How does a binder cover an oily patch of protein while also satisfying the charged and polar groups beside it? That is the problem posed by this site on the Os04g0348600 protein from Oryza, whose sequence here may represent a single domain. Its helices and strands present leucine, valine, methionine and phenylalanine, alongside aspartate, histidine and lysine.

Target sequence: MAQRVGHSADGVFVMIVDEDKSHANFARGMLSSLNFHVIVYSSPVNALVFLENNAQDVAVVLAAVDMKQLSGFQFLEAARVKRQDLQVISK

The starting design is a helical minibinder of 88 residues: SKEELEKEIGKRRAKEEEKEMKELVKKHPDVLEKYRRLRKAGKLNLKKFSLEELVVILRIAKDIIDFERDSGDREKMERMPKEVFGIN

Predicted structure:
Amino acid sequence: MAQRVGHSADGVFVMIVDEDKSHANFARGMLSSLNFHVIVYSSPVNALVFLENNAQDVAVVLAAVDMKQLSGFQFLEAARVKRQDLQVISK
Amino acid sequence: SKEELEKEIGKRRAKEEEKEMKELVKKHPDVLEKYRRLRKAGKLNLKKFSLEELVVILRIAKDIIDFERDSGDREKMERMPKEVFGIN
């Protein structure tokens, strides 16, 4: 069965950005059980690359505060360059 | 220094975001009940929620996710989404 990830027009997409893969996976499972479509990145830099071309496809971003590559604040500022009204929840 | 300035900007931003989130929660005091009611009725469609309502739902979910990280009580954290959001 083919499954469209990141291309479905039929749902609310949320992005998780968290370098801790175990916590990211727990968050994915929980948000999926709440009926969100979930996109997960363990690299904030790669998440920013995705947002450069797909920012309009994501309703909200949940970003961990204590990321080593970029802090949650640095990520928030960079993400909003891609879409000024993007909702980012940082701890 | 640049590091000190970045920390101070981050602290001010965090205070502003928390204040905004508290006001948003106050604006939507019944969003969890709305979610639970629609889910139990089999009529849940998240696209029918406003962005503000979705942010409140997601903040509550984030609090649960972060509590798991802080407490380590995995069994309780697997039950909390069911209790808070009415899922099976």

Every structure and binding outcome here comes from computation, and none has been measured. Each candidate adds a mutation to the best design so far and is compared with it.

Would R74Y, in the binder's fourth helix, hurt its grip on the target?

Result: No, binding is predicted to hold steady. Neither arginine nor tyrosine keeps a consistent contact with the target here, so trading a charge for an aromatic ring has little to act on. The starting design stays.

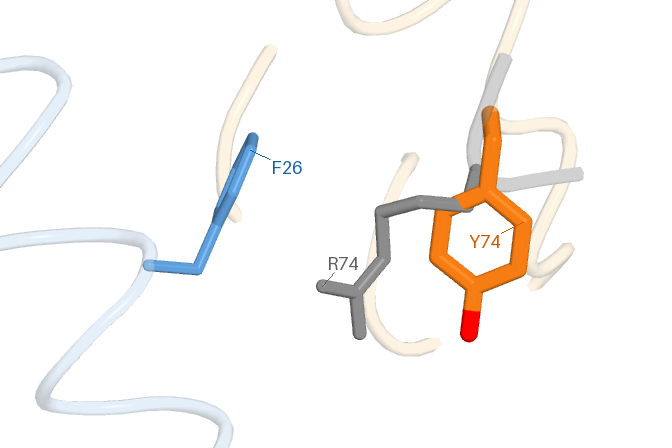
R74Y and target F26, with the old side chain gray, the new one orange and target residues blue, as in all the close-ups. Only one of the repeated predictions is pictured each time, with dashes for its possible hydrogen bonds; the text goes by what most predictions agree on, which may be fewer bonds.

How does E17N, in the first helix, alter the interaction between binder and target?

Result: It leaves the predicted interaction essentially unaltered. The glutamate only grazes target L76 and R80, and the shorter, neutral asparagine grazes these along with V88 and S90. A salt bridge appears between binder D63 and target K91 without a clear overall benefit, and the candidate is set aside.

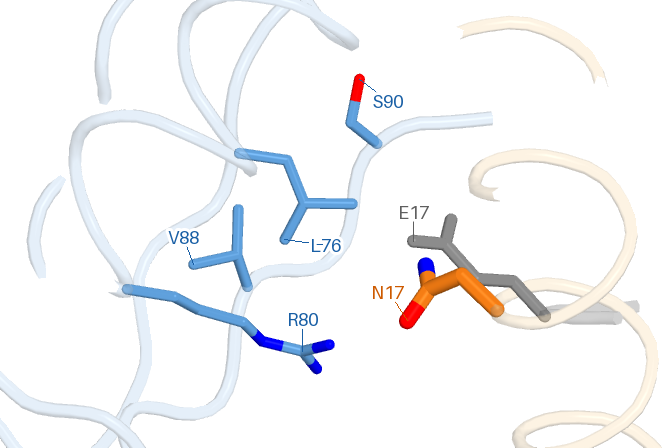
E17N with target L76, R80, V88 and S90.

Is the interaction likely to be reinforced by F49W, in a binder loop?

Result: No, it is expected to stay as it is. Neither ring settles against the target. A larger hydrophobic side chain generally helps an interface only when it has a surface to cover, and F49 is retained.

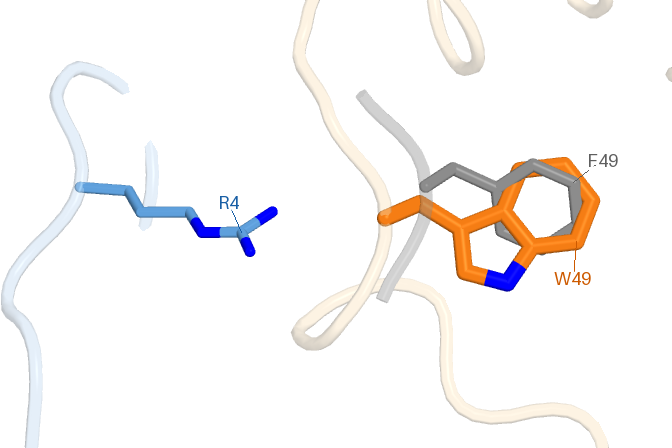
F49W with target R4.

Can you tell whether R59L, in the third helix, compromises binding?

Result: Predicted binding is intact. Leucine rests against target I89, which the arginine only brushes, and binder E17 gains hydrogen bonds to target S90. However, binder L51 loses target Q87, and binder K62 loses target L62. The gains and losses may cancel, and the mutation is not kept.

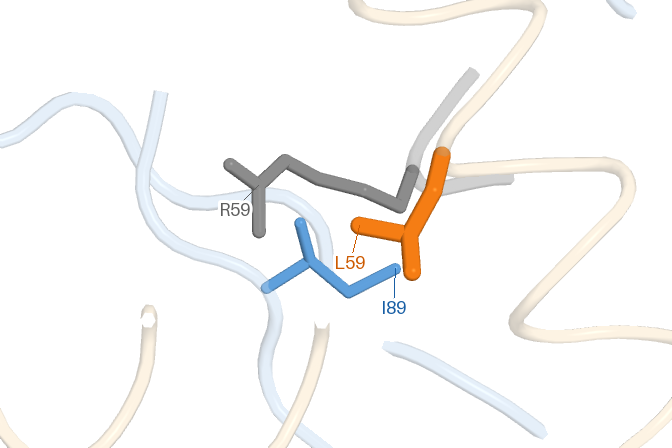
R59L with target I89.

Does R69K, further along the third helix, improve binding, or is it a liability?

Result: Neither; it is predicted to be neutral. Lysine lies against target H23 just as arginine does. Both are long and positively charged, which probably lets one stand in for the other. The binder keeps R69.

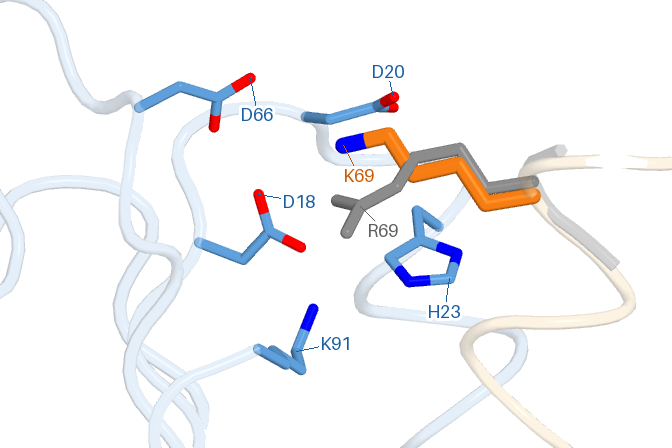
R69K with the target's D18, D20, H23, D66 and K91.

Is the I9Y variant, altered in the first helix, predicted to be the better binder?

Result: No, it is predicted to be comparable. Tyrosine reaches target F73, whereas isoleucine has no lasting partner on the target. Pairing aromatic rings is chemically reasonable, but this added contact brings no evident advantage, so the starting design remains the best so far.

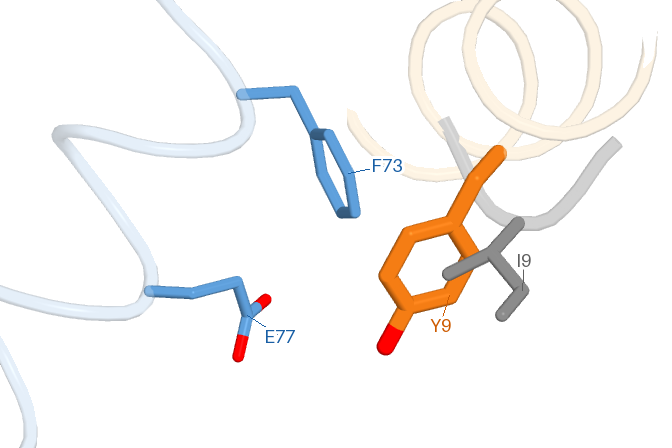
I9Y with target F73 and E77.

Would L58F, in the middle of the third helix, hurt the binder's grip?

Result: Yes, it is predicted to weaken binding. Leucine nestles among target V14, L31, F36, V60 and L62. Phenylalanine adds target V61 and I89 but gives up F36. Both side chains are hydrophobic, so shape is the likely difficulty: a broad, rigid ring may suit this pocket less well than a smaller branched chain. L58 stays.

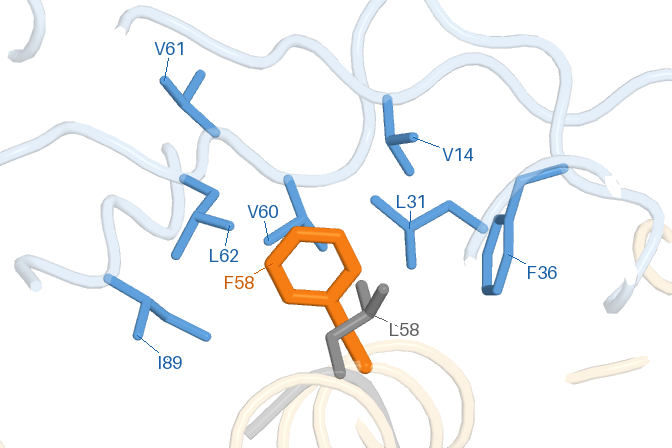
L58F with target V14, L31, F36, V60, V61, L62 and I89.

What does A61D, one turn along the same helix, do to the interaction?

Result: The predicted interaction is greatly diminished. Alanine sits in light contact with target M30, L31 and L34. With aspartate, the binder cannot be placed reliably on the target, so there are no new contacts to interpret. A plausible cause is the cost of forcing a larger, charged group out of water and into a tight, oily space. The mutation is dropped.

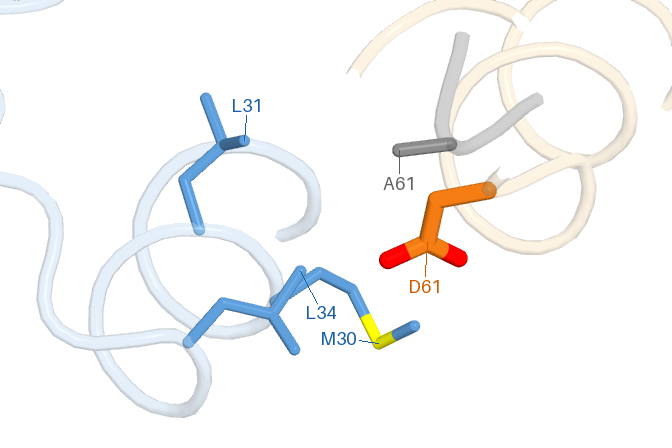
A61D with target M30, L31 and L34.

Is P81L, in the fourth helix, likely to reinforce the interaction?

Result: Yes, the modelled interaction is reinforced. Proline touches target M30, while leucine spans both M30 and L34, covering more of the nonpolar face of that target helix. Leucine also restores a backbone NH, which may favor the binder's own helix. Elsewhere, binder D66 and R74 gain hydrogen bonds to target H23 and S22, respectively, so the benefit may extend beyond local packing. P81L is carried forward in the new best design so far.

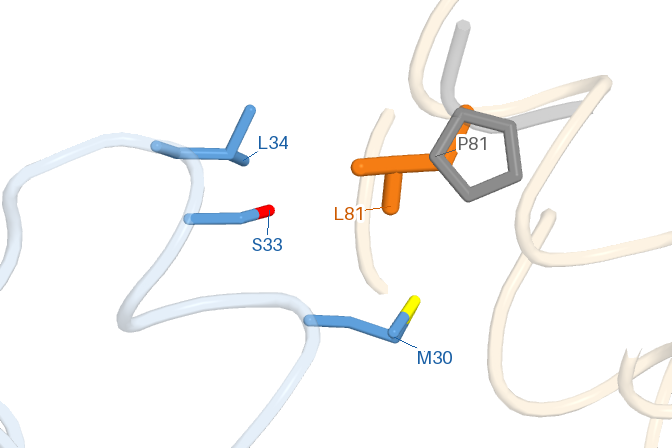
P81L with target M30, S33 and L34.

Does L54W, early in the third helix, compromise binding?

Result: Yes, predicted binding is severely compromised. Tryptophan meets the same target residues as leucine, V12 and F36. Binder K47 loses its hydrogen bond to the backbone of target S8, while binder R69 gains one to target H23. These changes hardly explain so large a decline, though the bulky indole may crowd the site. The candidate is discarded.

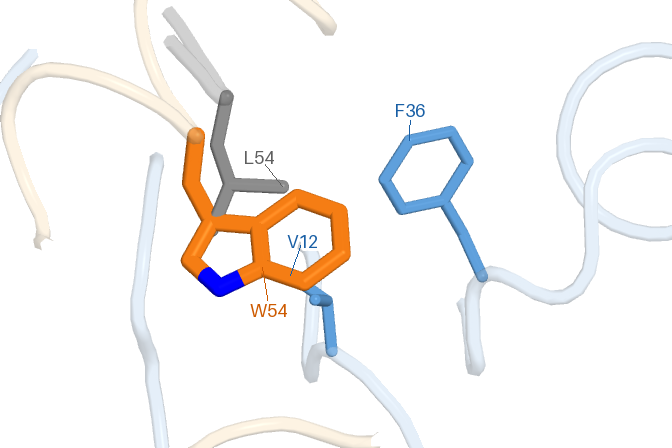
L54W with target V12 and F36.

Does L54H, at the same position, improve binding, or is it a liability?

Result: Neither; the computed effect is neutral. Histidine also lies against target V12 and F36, although binder D66 loses its hydrogen bond to target H23. Since a smaller, more polar ring is tolerated where tryptophan is not, size seems to matter more here than strict hydrophobicity. The best design so far keeps L54.

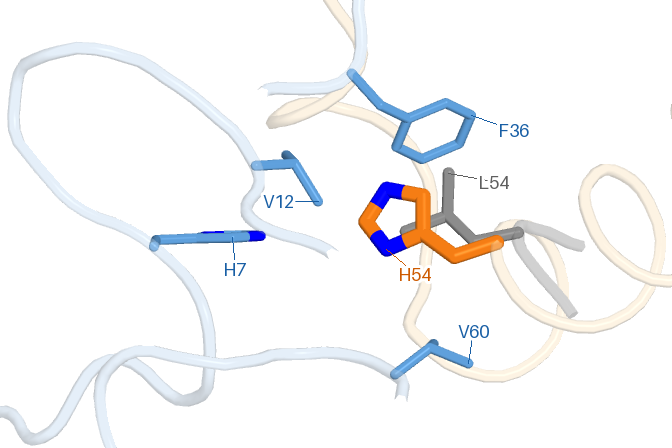
L54H with target H7, V12, F36 and V60.

Is the variant with D66N, in the binder's third helix, predicted to bind better?

Result: No, it is predicted to bind about as well. Asparagine stays beside target K91 but lacks the aspartate's hydrogen bond to target H23. In this design, neither that bond nor the negative charge appears essential when a polar group of similar size takes over. The mutation is not adopted.

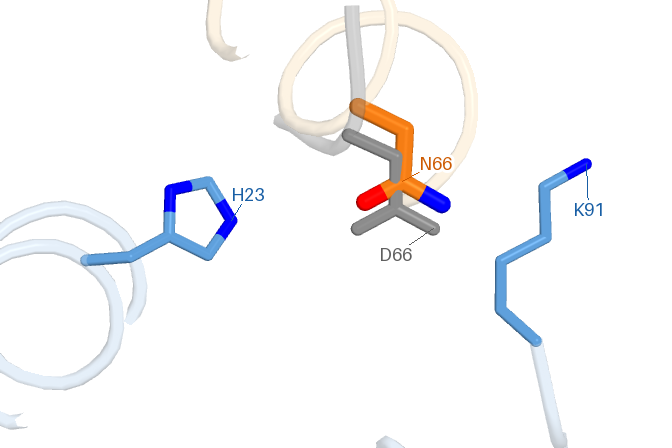
D66N with target H23 and K91.

Would E17N, now made in the first helix of the P81L design, hurt the binder's grip?

Result: No, it is predicted to improve it. The glutamate's salt bridge with target R80 gives way to a hydrogen bond from asparagine to target K91. Among other shifts, binder D63 forms a salt bridge with that same lysine, and binder R59 and I87 meet target I89 and L34, respectively.

Releasing target R80 may let the binder settle more favorably around K91. The same mutation is neutral in the starting design, where the D63 bridge also appears but N17 makes no bond to K91, so its value seems to depend on context. P81L/E17N becomes the best design so far.

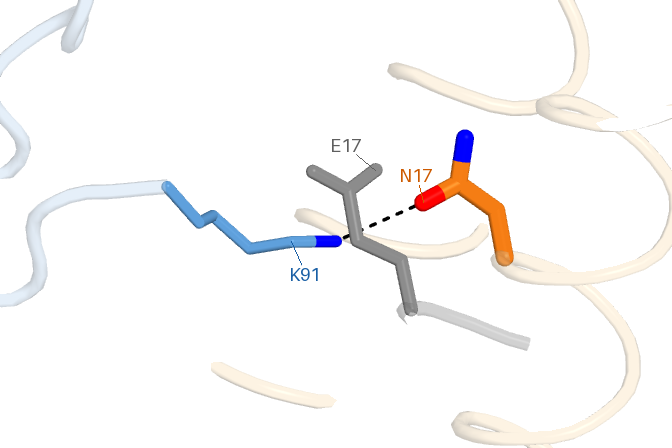
E17N with target K91, the old binder laid onto the new pose.

How does K62R, in the third helix, change the interaction?

Result: Its predicted strength is about the same. Lysine leans on target L62 and K91. Arginine keeps the K91 contact, leaves L62, and donates hydrogen bonds to the backbone of target A63 and K91. Those bonds may only repay the lost packing and the cost of displacing water. K62 is retained.

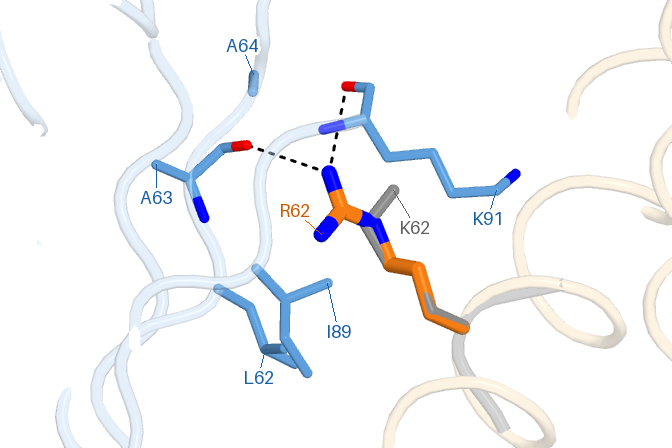
K62R with target L62, A63, A64, I89 and K91.

Is the interaction likely to be reinforced by D66W, in the binder's third helix?

Result: No, it is expected to be undermined. The aspartate now has a hydrogen bond to target H23 and a salt bridge with target K91. Tryptophan replaces these with packing against H23, A27 and K91, and binder N17 and D63 also lose their bonds to K91. Given that asparagine is tolerated in an earlier design, disruption of this polar network by a bulky ring is a likelier cause than loss of charge alone. The aspartate stays.

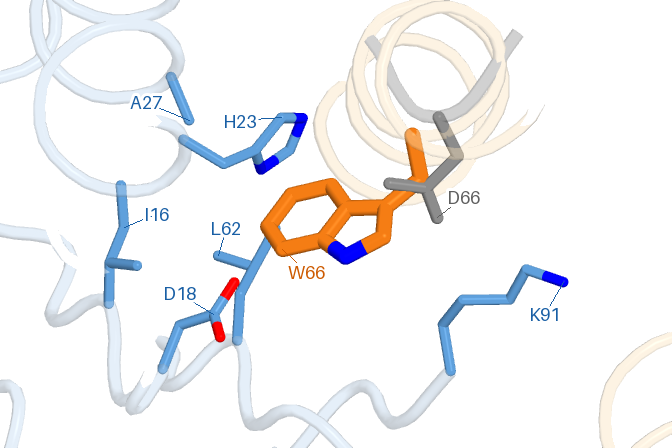
D66W with target I16, D18, H23, A27, L62 and K91.

Can you tell whether R69S, a turn further along, compromises binding?

Result: It does, and the predicted loss is large. In the best design so far, arginine lies along target H23 and forms salt bridges with target D18 and D20. Serine hydrogen-bonds to H23 but loses both aspartates, and the bonds from binder N17 to target K91 and binder D66 to target H23 disappear. Together with the tolerance for lysine in the starting design, this suggests a need for reach and positive charge. R69 is kept.

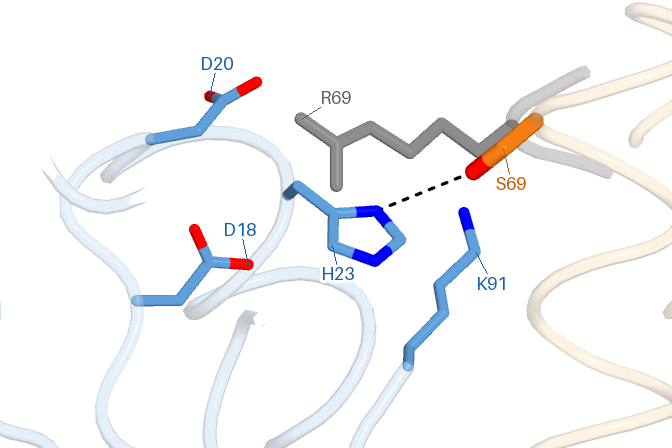
R69S with target D18, D20, H23 and K91.

Does I57F, in the third helix, improve binding, or is it a liability?

Result: Neither; predicted binding is much the same. Isoleucine sits against target F36, while the larger phenylalanine only skims it. Placing aromatic rings near each other does not ensure that they pack closely. The looser contact appears tolerable, but the mutation is not carried forward.

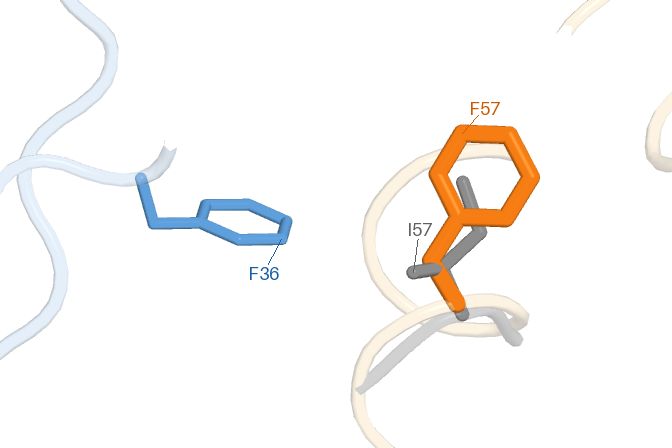
I57F with target F36.

Is the L58F variant predicted to be the better binder when built on P81L/E17N?

Result: No, it is predicted to be far worse. Leucine at this third-helix position contacts target V14, L31, F36 and V60. Phenylalanine again loses F36, this time adding L62 and I89. Binder D63 loses its salt bridge with target K91, binder D66 loses its bond to target H23, and binder R69 comes close to the like-charged K91. A poor fit in the pocket may thus disturb the polar contacts too. L58 stays.

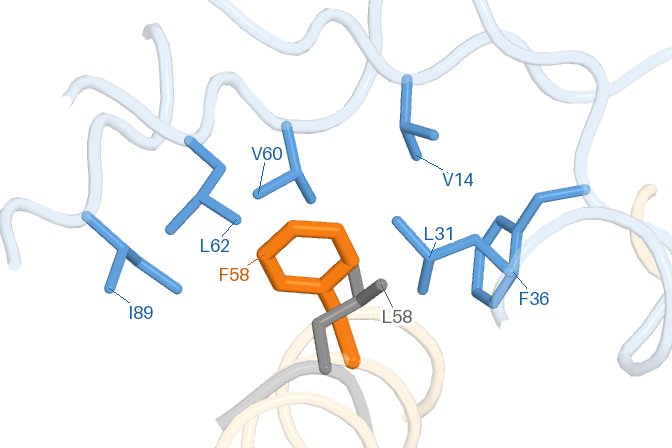
L58F with target V14, L31, F36, V60, L62 and I89.

Would E68L, late in the third helix, hurt the binder's grip?

Result: No, binding is expected to hold steady. Glutamate and leucine both rest against target F26. Leucine is the more natural partner for that ring, but any benefit may be offset as binder R69 loses its salt bridge with target D18 and binder R74 leaves F26. E68 is retained.

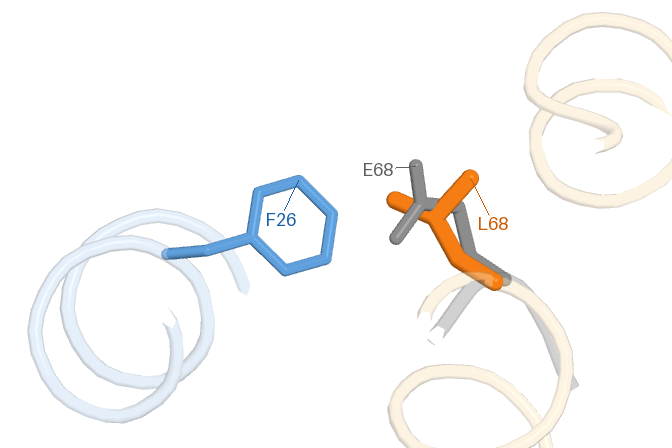
E68L with target F26.

The best design overall is P81L/E17N, which has a confidently modelled interface and is predicted to bind far better than the starting design.

Final sequence: SKEELEKEIGKRRAKENEKEMKELVKKHPDVLEKYRRLRKAGKLNLKKFSLEELVVILRIAKDIIDFERDSGDREKMERMLKEVFGIN

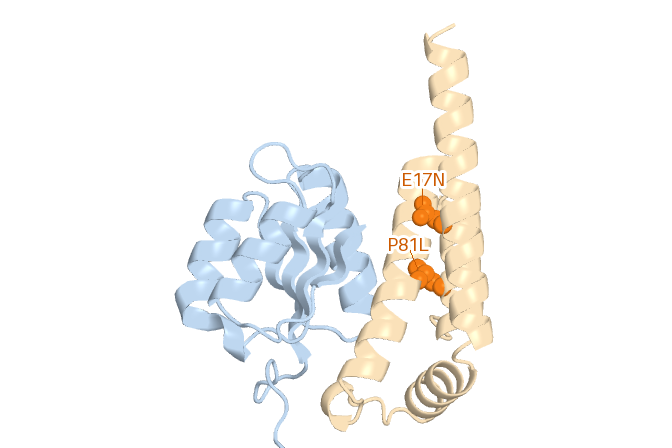
The whole final complex, with the target pale blue, the binder pale orange and the side chains changed by P81L/E17N as orange spheres.

So what does this target want from a binder? The predictions favor a helix that lays nonpolar side chains of modest size across its hydrophobic surface. Binder L58 fits among target V14, L31, F36 and V60, with L54 and I57 also meeting F36 and I65 covering target F26, A27, M30 and L31. Binder position 54 accepts leucine or histidine, and position 61 favors alanine over aspartate. Binder Y35 and R39 hydrogen-bond to the target backbone at L34 and S33, although no mutation tests their importance. Leucine is preferred to proline at binder position 81, but it is not among the final model's steady contacts, so its benefit may be partly indirect.

On the polar side, the predictions favor a long, positive side chain at binder position 69 for target D18 and D20, and compact polar or acidic groups around target K91, supplied by binder D63, D66 and, in the presence of L81, N17. They argue against phenylalanine at binder position 58, tryptophan at 54 or 66, aspartate at 61 and serine at 69. Extra contacts alone often bring no predicted gain, and the favored designs fit the oily surface without crowding it while keeping partners for the neighboring charges.